Designing a minibinder against a CN hydrolase domain-containing protein

The starting design is a helical minibinder of 92 residues. Its target is a CN hydrolase domain-containing protein from a marine sediment metagenome, and the sequence used may be just one domain of it.

Target sequence: MVDTAINDLKGRLAQIIQAGGDLIVIPMTSTDVDATFEDGYADEFLDTLLLDAQNVEAIGSTWARKVHLNAAITSAVDDINDLWRVILDADDTWTAVLAGNDVTEILICEDGASDAVRRCIGKWVFAVTTDGNDVTANYDQTLGIWTAA

Starting design: SKLEFLREVYELLTDVIEGSDDEDGKAVVKALSEIFEGFLEKLEKSNDPELMKKAKKKFQKYIKQLAGSDQFDFDEEQQKKLKKLIKKLKKS

Backbone model:
Amino acid sequence: MVDTAINDLKGRLAQIIQAGGDLIVIPMTSTDVDATFEDGYADEFLDTLLLDAQNVEAIGSTWARKVHLNAAITSAVDDINDLWRVILDADDTWTAVLAGNDVTEILICEDGASDAVRRCIGKWVFAVTTDGNDVTANYDQTLGIWTAA
Amino acid sequence: SKLEFLREVYELLTDVIEGSDDEDGKAVVKALSEIFEGFLEKLEKSNDPELMKKAKKKFQKYIKQLAGSDQFDFDEEQQKKLKKLIKKLKKS
């Protein structure tokens, strides 16, 4: 499955990581998360994002949020291409996800003590039909999850 | 208060889920505590009736999913409690 990632936070992701921030990855059963970042209650924090009816976190089977600690995140300036890159050093795996627990997207936020401080950064298409097998989100180790100029 | 009502619903739901011997039940409790605690914290800081309405709908949605799921070994008493929670949320 090919993931398409949209991050509308220009440069902020790289600054978060350079400041020592952690990231949290959240599987979603939502049909369309895009409108949340642009409309009314499209506050940048997870608690507000999850209040919208169309934003539904996947809670069945072994679905779980995955924390990427700052030490496992690479933030590097690519002087040749005049870009910043953010790379999640390890993939995420959910083991044995039972049938009937499909997801459509993953959401990435700056992690914190609660959803009130978890700032939403972006979402990626991650369409998975579950069948009891492991599910893995593979993160590109060259291009990263986002680039900023 | 309406906030106190939602907190009681959250606590009762957590009790029902933790009564399960299932390892998946414990993972669901963890996921729901992150979601619902976030909602409750937001509601503690705001008197916005639209946020309250949205939170009630989200509680309903997740509780309905749990009550209808065959993947958890809820006994008949737990199923009754989940159905009562759904009815209380609809009335509020």

All structures and binding outcomes here are computed predictions, not measurements.

The binder lays its second and third helices across a mostly looped surface of the target. Binder residues Phe39, Lys42 and Lys54 meet the end of a target helix, from Asp47 to Leu51. The target loop that follows runs past the binder's Lys58, Tyr62, Ile35 and Leu32, while binder Glu34 reaches toward target Arg65 and Arg118. Each variant is made from, and compared with, the best design so far, called the template.

1. Glu34Tyr replaces a glutamate on the binder's second helix that forms salt bridges with target Arg65 and Arg118, close to the negative charge of target Asp115. In this model, the mutation appears to leave the binder worse at binding the target. The variant cannot be placed reliably. Losing the attraction to the arginines probably costs more than is saved by easing repulsion from Asp115.

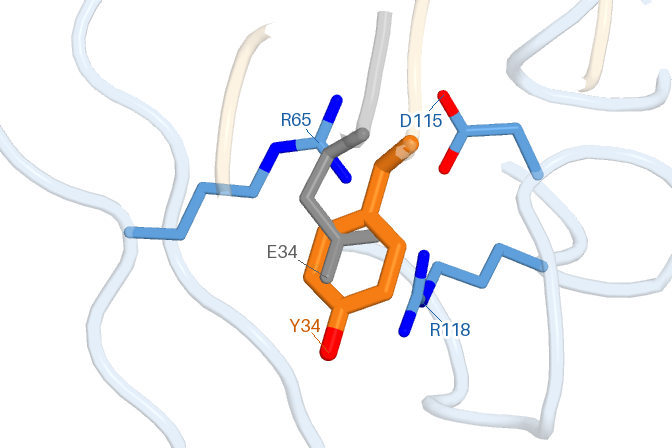
Glu34Tyr, with the old side chain in gray, the new one in orange, and target Arg65, Asp115 and Arg118 in blue. In every panel, a dashed line is a polar contact in that particular model; the text follows the consensus of the predictions, so the two can differ.

2. Gly38Tyr and Lys58Leu alter the second and third helices, respectively. Gly38 only grazes target Asp47, whereas Lys58 hydrogen bonds to the backbone of target Leu50, Asp52 and Asn55 and rests against Leu51. In our computational screen, the pair is predicted to weaken binding. No clear binding arrangement emerges. A leucine side chain cannot donate hydrogen bonds, and tyrosine may crowd the space beside Asp47, so either could be responsible.

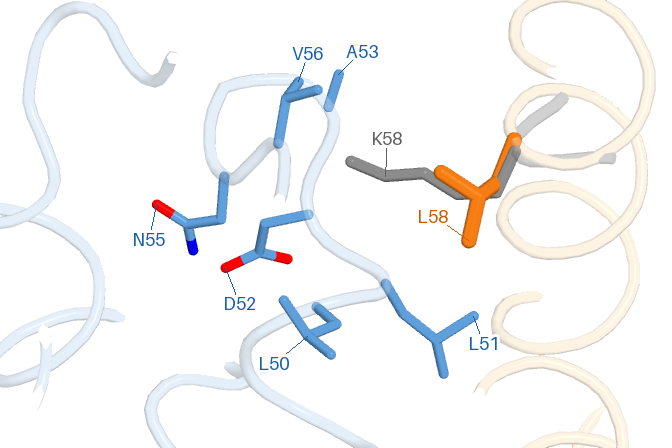
Lys58Leu, overlaid on the template's pose, with target Leu50, Leu51, Asp52 and Asn55.

3. Phe39Leu shrinks a second-helix residue lying against target Leu50 and Leu51. With it comes Leu51Gln on the third helix, where the binder's own Leu51 just brushes the target's Leu51. Predicted affinity decreases relative to the template, and the binder's position becomes uncertain. Both mutations remove nonpolar surface near the target's leucines, which may leave that oily patch less well covered.

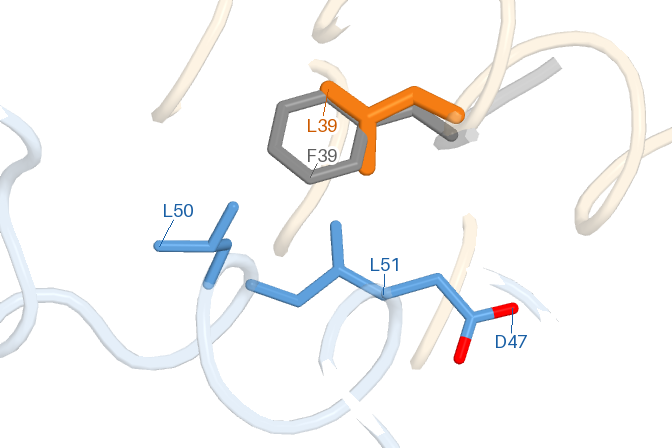
Phe39Leu, overlaid on the template's pose, with target Asp47, Leu50 and Leu51.

4. Asp24Asn neutralizes a binder loop residue that sits against target Ser61. In this model, the mutation appears to make the binder better at binding, and the variant becomes the template. Asn24 has no consistent contact with the target here, so contacts do not explain the gain. One possibility is that shedding a negative charge helps against a target that is acidic overall.

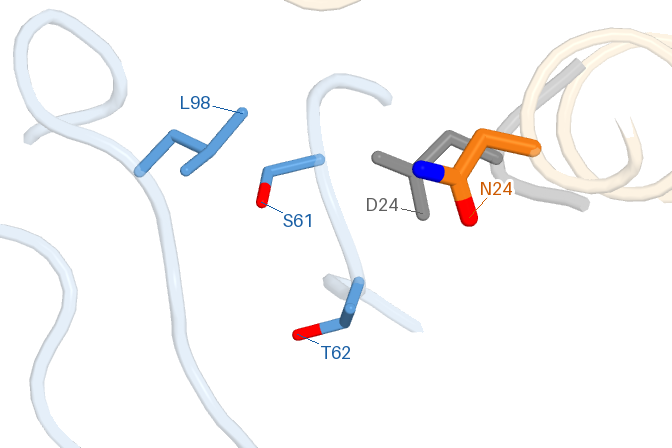
Asp24Asn with target Ser61, Thr62 and Leu98.

5. Glu34Arg reverses the charge of the binder residue paired with target Arg65 and Arg118. The mutation is predicted to weaken binding greatly, and yields no dependable complex. Although arginine could in principle pair with target Asp115, the target's arginines seem to dominate this spot. That would explain why a positive side chain fares even worse than the neutral tyrosine.

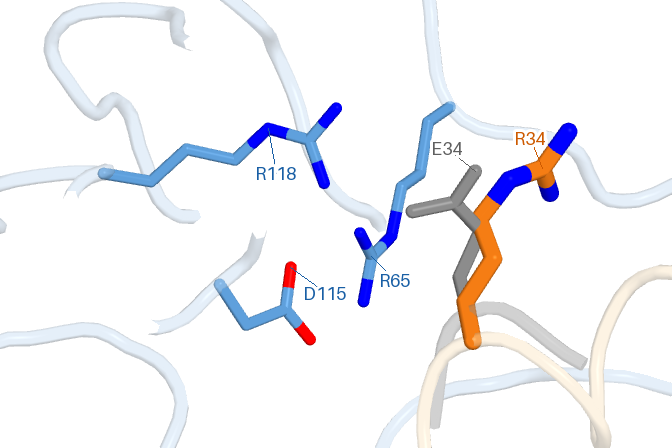
Glu34Arg, overlaid on the template's pose, with target Arg65, Asp115 and Arg118.

6. Ala31Val enlarges a small side chain on the second helix. Ala31 touches target Ile59 in the starting design but has no persistent contact in the current template. Predicted affinity increases sharply, and the mutation is carried forward. Val31 nestles against target Glu57 and Ile59. Elsewhere, binder Ala27 now meets target Thr62, binder Val28 meets target Gly60, and binder Glu41 hydrogen bonds to target Ser114. Valine's extra methyl groups plausibly fill a gap and help seat the whole helix.

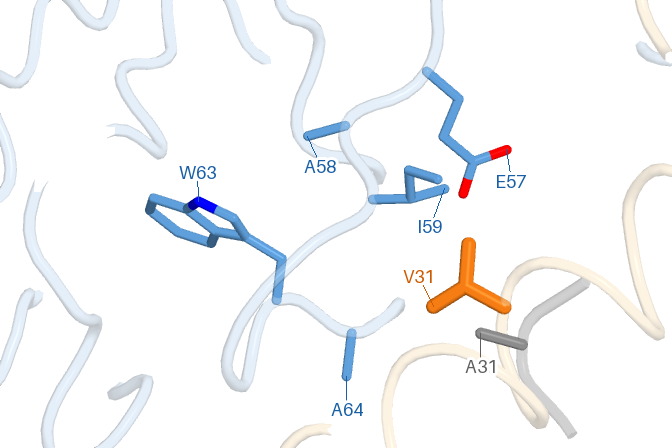
Ala31Val with target Glu57, Ile59 and Ala64.

7. Ala27Ile adds bulk where the second helix meets target Thr62. Alongside it, Gln71Glu puts a charge on a binder loop residue that touches target Leu98 and hydrogen bonds to Asn101 and the backbone of Ala99. In this model, the pair appears to improve binding, and both mutations join the template. Ile27 stays against Thr62, while Glu71 keeps Leu98 and now hydrogen bonds to the backbone of target Ser61. Binder Val31 also trades target Glu57 for Ala64. Fuller packing or the new hydrogen bond could account for the gain, but their effects cannot be separated.

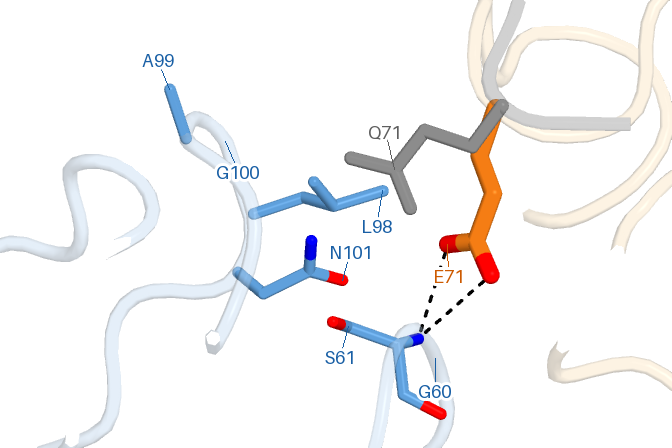
Gln71Glu with target Ser61, Leu98, Ala99 and Asn101.

8. Phe39Met and Tyr62Lys replace two aromatic binder residues. Phe39 covers target Leu50 and Leu51, while Tyr62, on the third helix, lies against target Val56 and Ile59 and hydrogen bonds to the backbone of Glu57. Our screen predicts much weaker binding, with no trustworthy placement of the binder. Flexible chains may be poor substitutes for rings on these nonpolar surfaces, though this variant alone cannot say which loss matters.

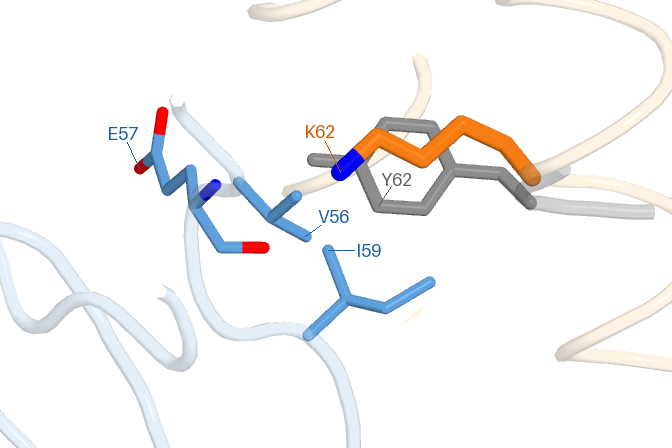
Tyr62Lys from the double mutant, overlaid on the template's pose, with target Val56, Glu57 and Ile59.

9. Tyr62Lys now comes alone, replacing the ring that contacts target Val56, Glu57 and Ile59. Computed affinity falls steeply against the template, and the complex is again unresolved. This mutation is therefore enough for a large loss without Phe39Met. Tyrosine probably suits the site because it offers both a broad face for nonpolar side chains and a hydroxyl for the loop's backbone.

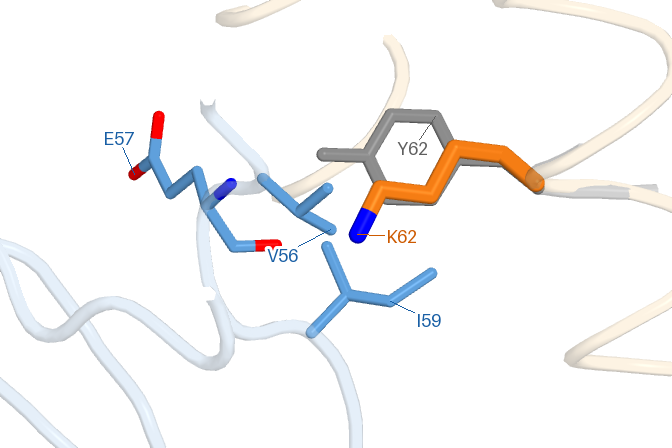
Tyr62Lys alone, overlaid on the template's pose, with target Val56, Glu57 and Ile59.

10. Leu32Ile and Gly38Ser both fall on the second helix, where Leu32 touches target Ile59 and Gly38 skims target Asp47 and Asp115. In this model, the pair appears to leave the binder far worse at binding. No reliable contacts can be read. Moving the side chain's branch toward the backbone may spoil the fit at position 32, or position 38 may have little room for a side chain, which would also fit the earlier tyrosine variant.

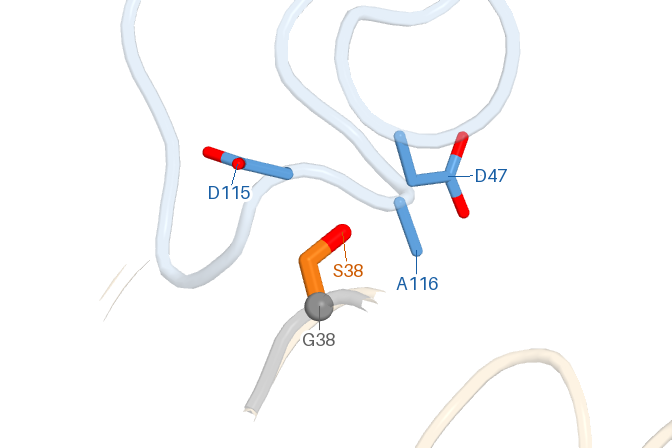
Gly38Ser, overlaid on the template's pose, with target Asp47, Asp115 and Ala116.

11. Ile27Tyr enlarges the binder residue beside target Thr62, and Phe39Val shortens the one over target Leu50 and Leu51. Together they are predicted to weaken binding severely, and the binder finds no well-defined seat. Valine may fall short of the leucines, tyrosine may be too bulky for the target loop, or both.

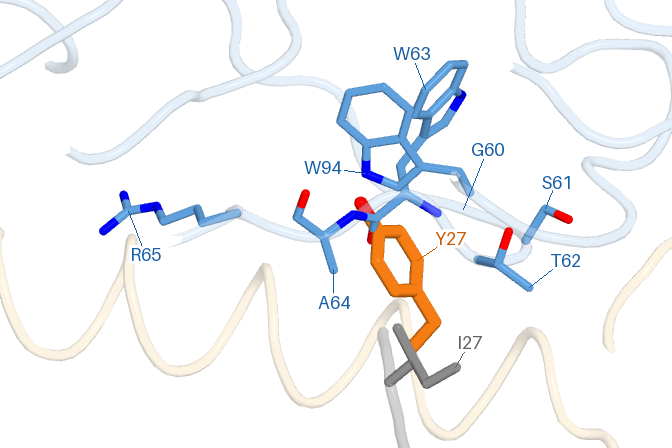
Ile27Tyr, overlaid on the template's pose, with target Gly60 through Arg65 and Trp94.

12. Ile35Thr puts a smaller, polar side chain where the second helix presses on target Glu57. Expected affinity drops far below the template's, and the model settles on no convincing arrangement. Threonine keeps isoleucine's branching, so lost bulk and nonpolar surface are the likely causes. Even a charged residue like glutamate has a hydrocarbon stem that a nonpolar neighbor can lean on.

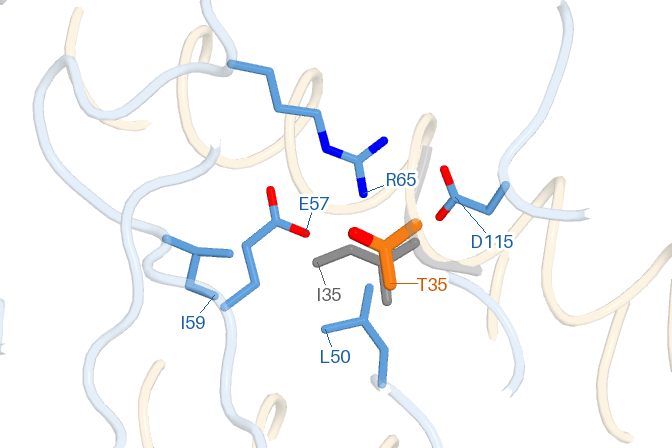
Ile35Thr, overlaid on the template's pose, with target Leu50, Glu57 and Ile59.

13. Phe39Met replaces the ring over target Leu50 and Leu51, this time with Phe72Tyr at a binder loop position that has no regular target contact. In this model, the pair appears to worsen binding. Met39 still reaches both leucines, Tyr72 lightly brushes target Gly60 and Ser61, and binder Glu71 gains a hydrogen bond to target Asn101. These contacts do not explain the loss. Methionine may pack less firmly than a ring, or the added hydroxyl may be awkwardly placed.

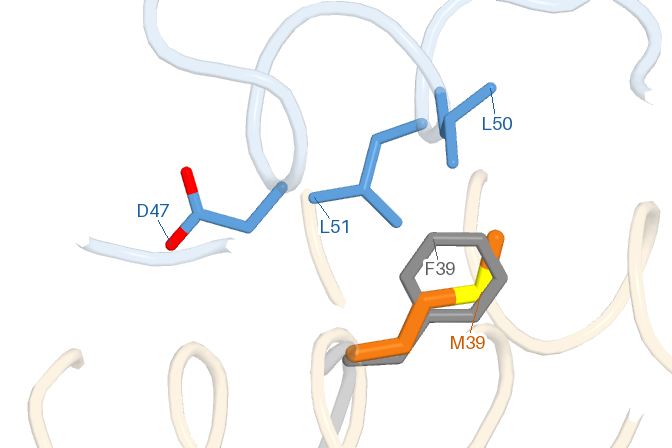
Phe39Met with target Asp47, Leu50 and Leu51.

14. Ile27Leu reshapes the binder side chain against target Thr62, while Ile35Val trims a carbon from the one against target Glu57. In our screen, the combination is predicted to weaken binding greatly. Where the binder sits is unclear. A need for bulk at position 35 would agree with the threonine result, though the leucine at 27 could also contribute.

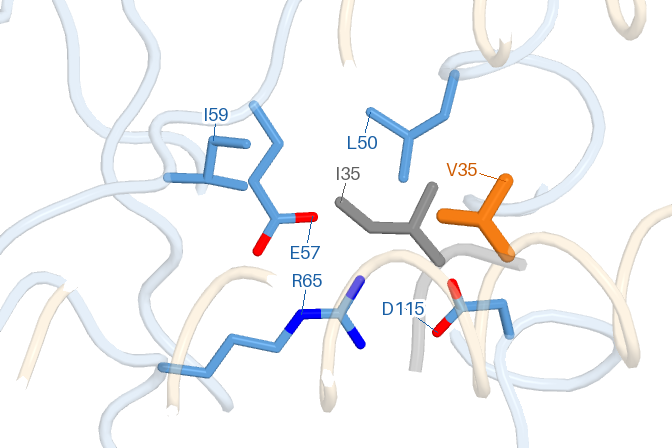
Ile35Val, overlaid on the template's pose, with target Leu50, Glu57 and Ile59.

15. Val31Pro changes the second-helix residue tucked against target Ile59 and Ala64. Predicted affinity decreases sharply from the template's, leaving no credible docked structure. Proline is close to valine in size but lacks the backbone hydrogen that a helix uses for bonding. It probably distorts the helix just where it meets the target loop.

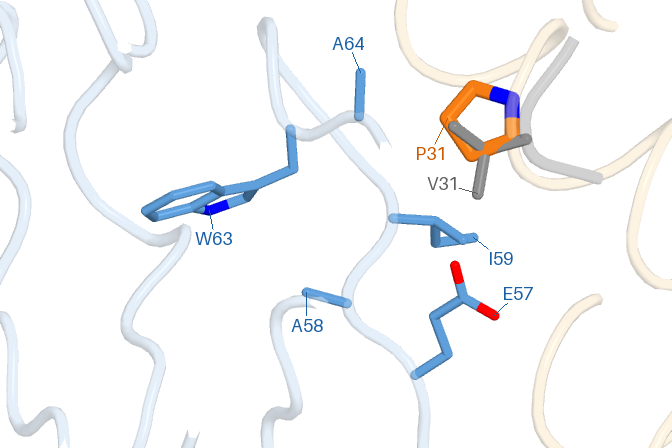
Val31Pro, overlaid on the template's pose, with target Glu57, Ile59 and Ala64.

16. Ile35Leu moves the branch of the binder side chain touching target Glu57, and Leu66Lys puts a charge on a third-helix position touching target Ile59. In this model, the pair appears to leave the binder much worse at binding, with its orientation undetermined. Burying lysine beside Ile59 is likely to be costly, and position 35 may need isoleucine's particular shape. Neither effect is isolated here.

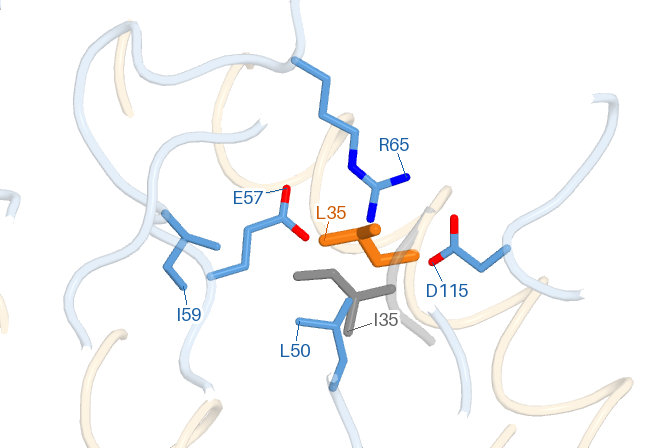
Ile35Leu, overlaid on the template's pose, with target Leu50, Glu57 and Ile59.

17. Glu34Arg is combined with Lys61Ile. In this template, Glu34 lies along target Arg65 and forms salt bridges with it and Arg118, while Lys61, on the third helix, touches target Val56. The pair is predicted to weaken binding by a wide margin, and no reliable interface emerges. The charge reversal, very costly alone in an earlier template, is probably sufficient, so little can be concluded about Lys61Ile.

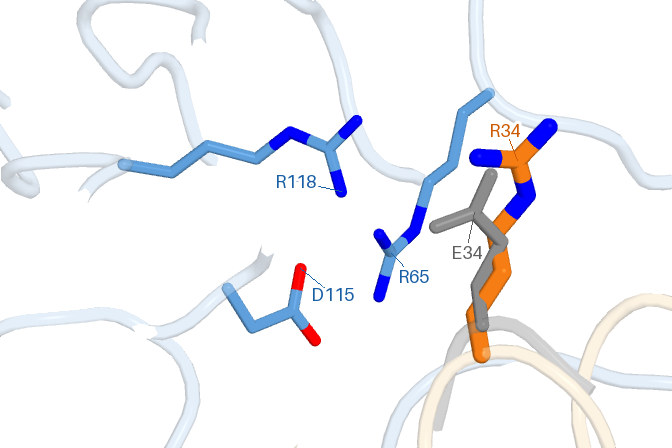
Glu34Arg from the double mutant, overlaid on the template's pose, with target Arg65, Asp115 and Arg118.

The best design overall is variant 7, which carries Asp24Asn, Ala27Ile, Ala31Val and Gln71Glu. It is predicted to bind far better than the starting design, and its interface is modeled with confidence.

Final design: SKLEFLREVYELLTDVIEGSDDENGKIVVKVLSEIFEGFLEKLEKSNDPELMKKAKKKFQKYIKQLAGSDEFDFDEEQQKKLKKLIKKLKKS

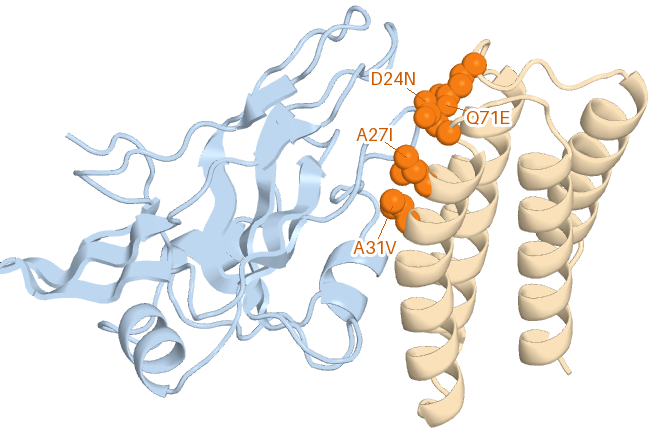
The final complex, with the target in pale blue, the binder in pale orange, and side chains that differ from the start as orange spheres.

Against this target, the predictions favor close nonpolar packing along the loop from Val56 to Ala64. Target Ile59 is the hub, surrounded by binder Val31, Leu32, Tyr62, Gln65 and Leu66. The clearest evidence comes from single mutations in the binder: valine is preferred to alanine or proline at 31, isoleucine to threonine at 35, and tyrosine to lysine at 62. Position 34 does best with a negative charge facing target Arg65 and Arg118, while position 24 favors neutral asparagine over aspartate.

Paired mutations give less certain support for keeping the binder's Phe39 over the target's leucines, Lys58 bonded to the target backbone, and a tiny glycine at 38, and for adding Ile27 and Glu71 together. The predictions argue against a positive charge at 34, proline at 31, and charged or small polar replacements in the nonpolar cluster. Even conservative swaps deserve caution, since this surface appears to care about a side chain's shape as well as its chemistry.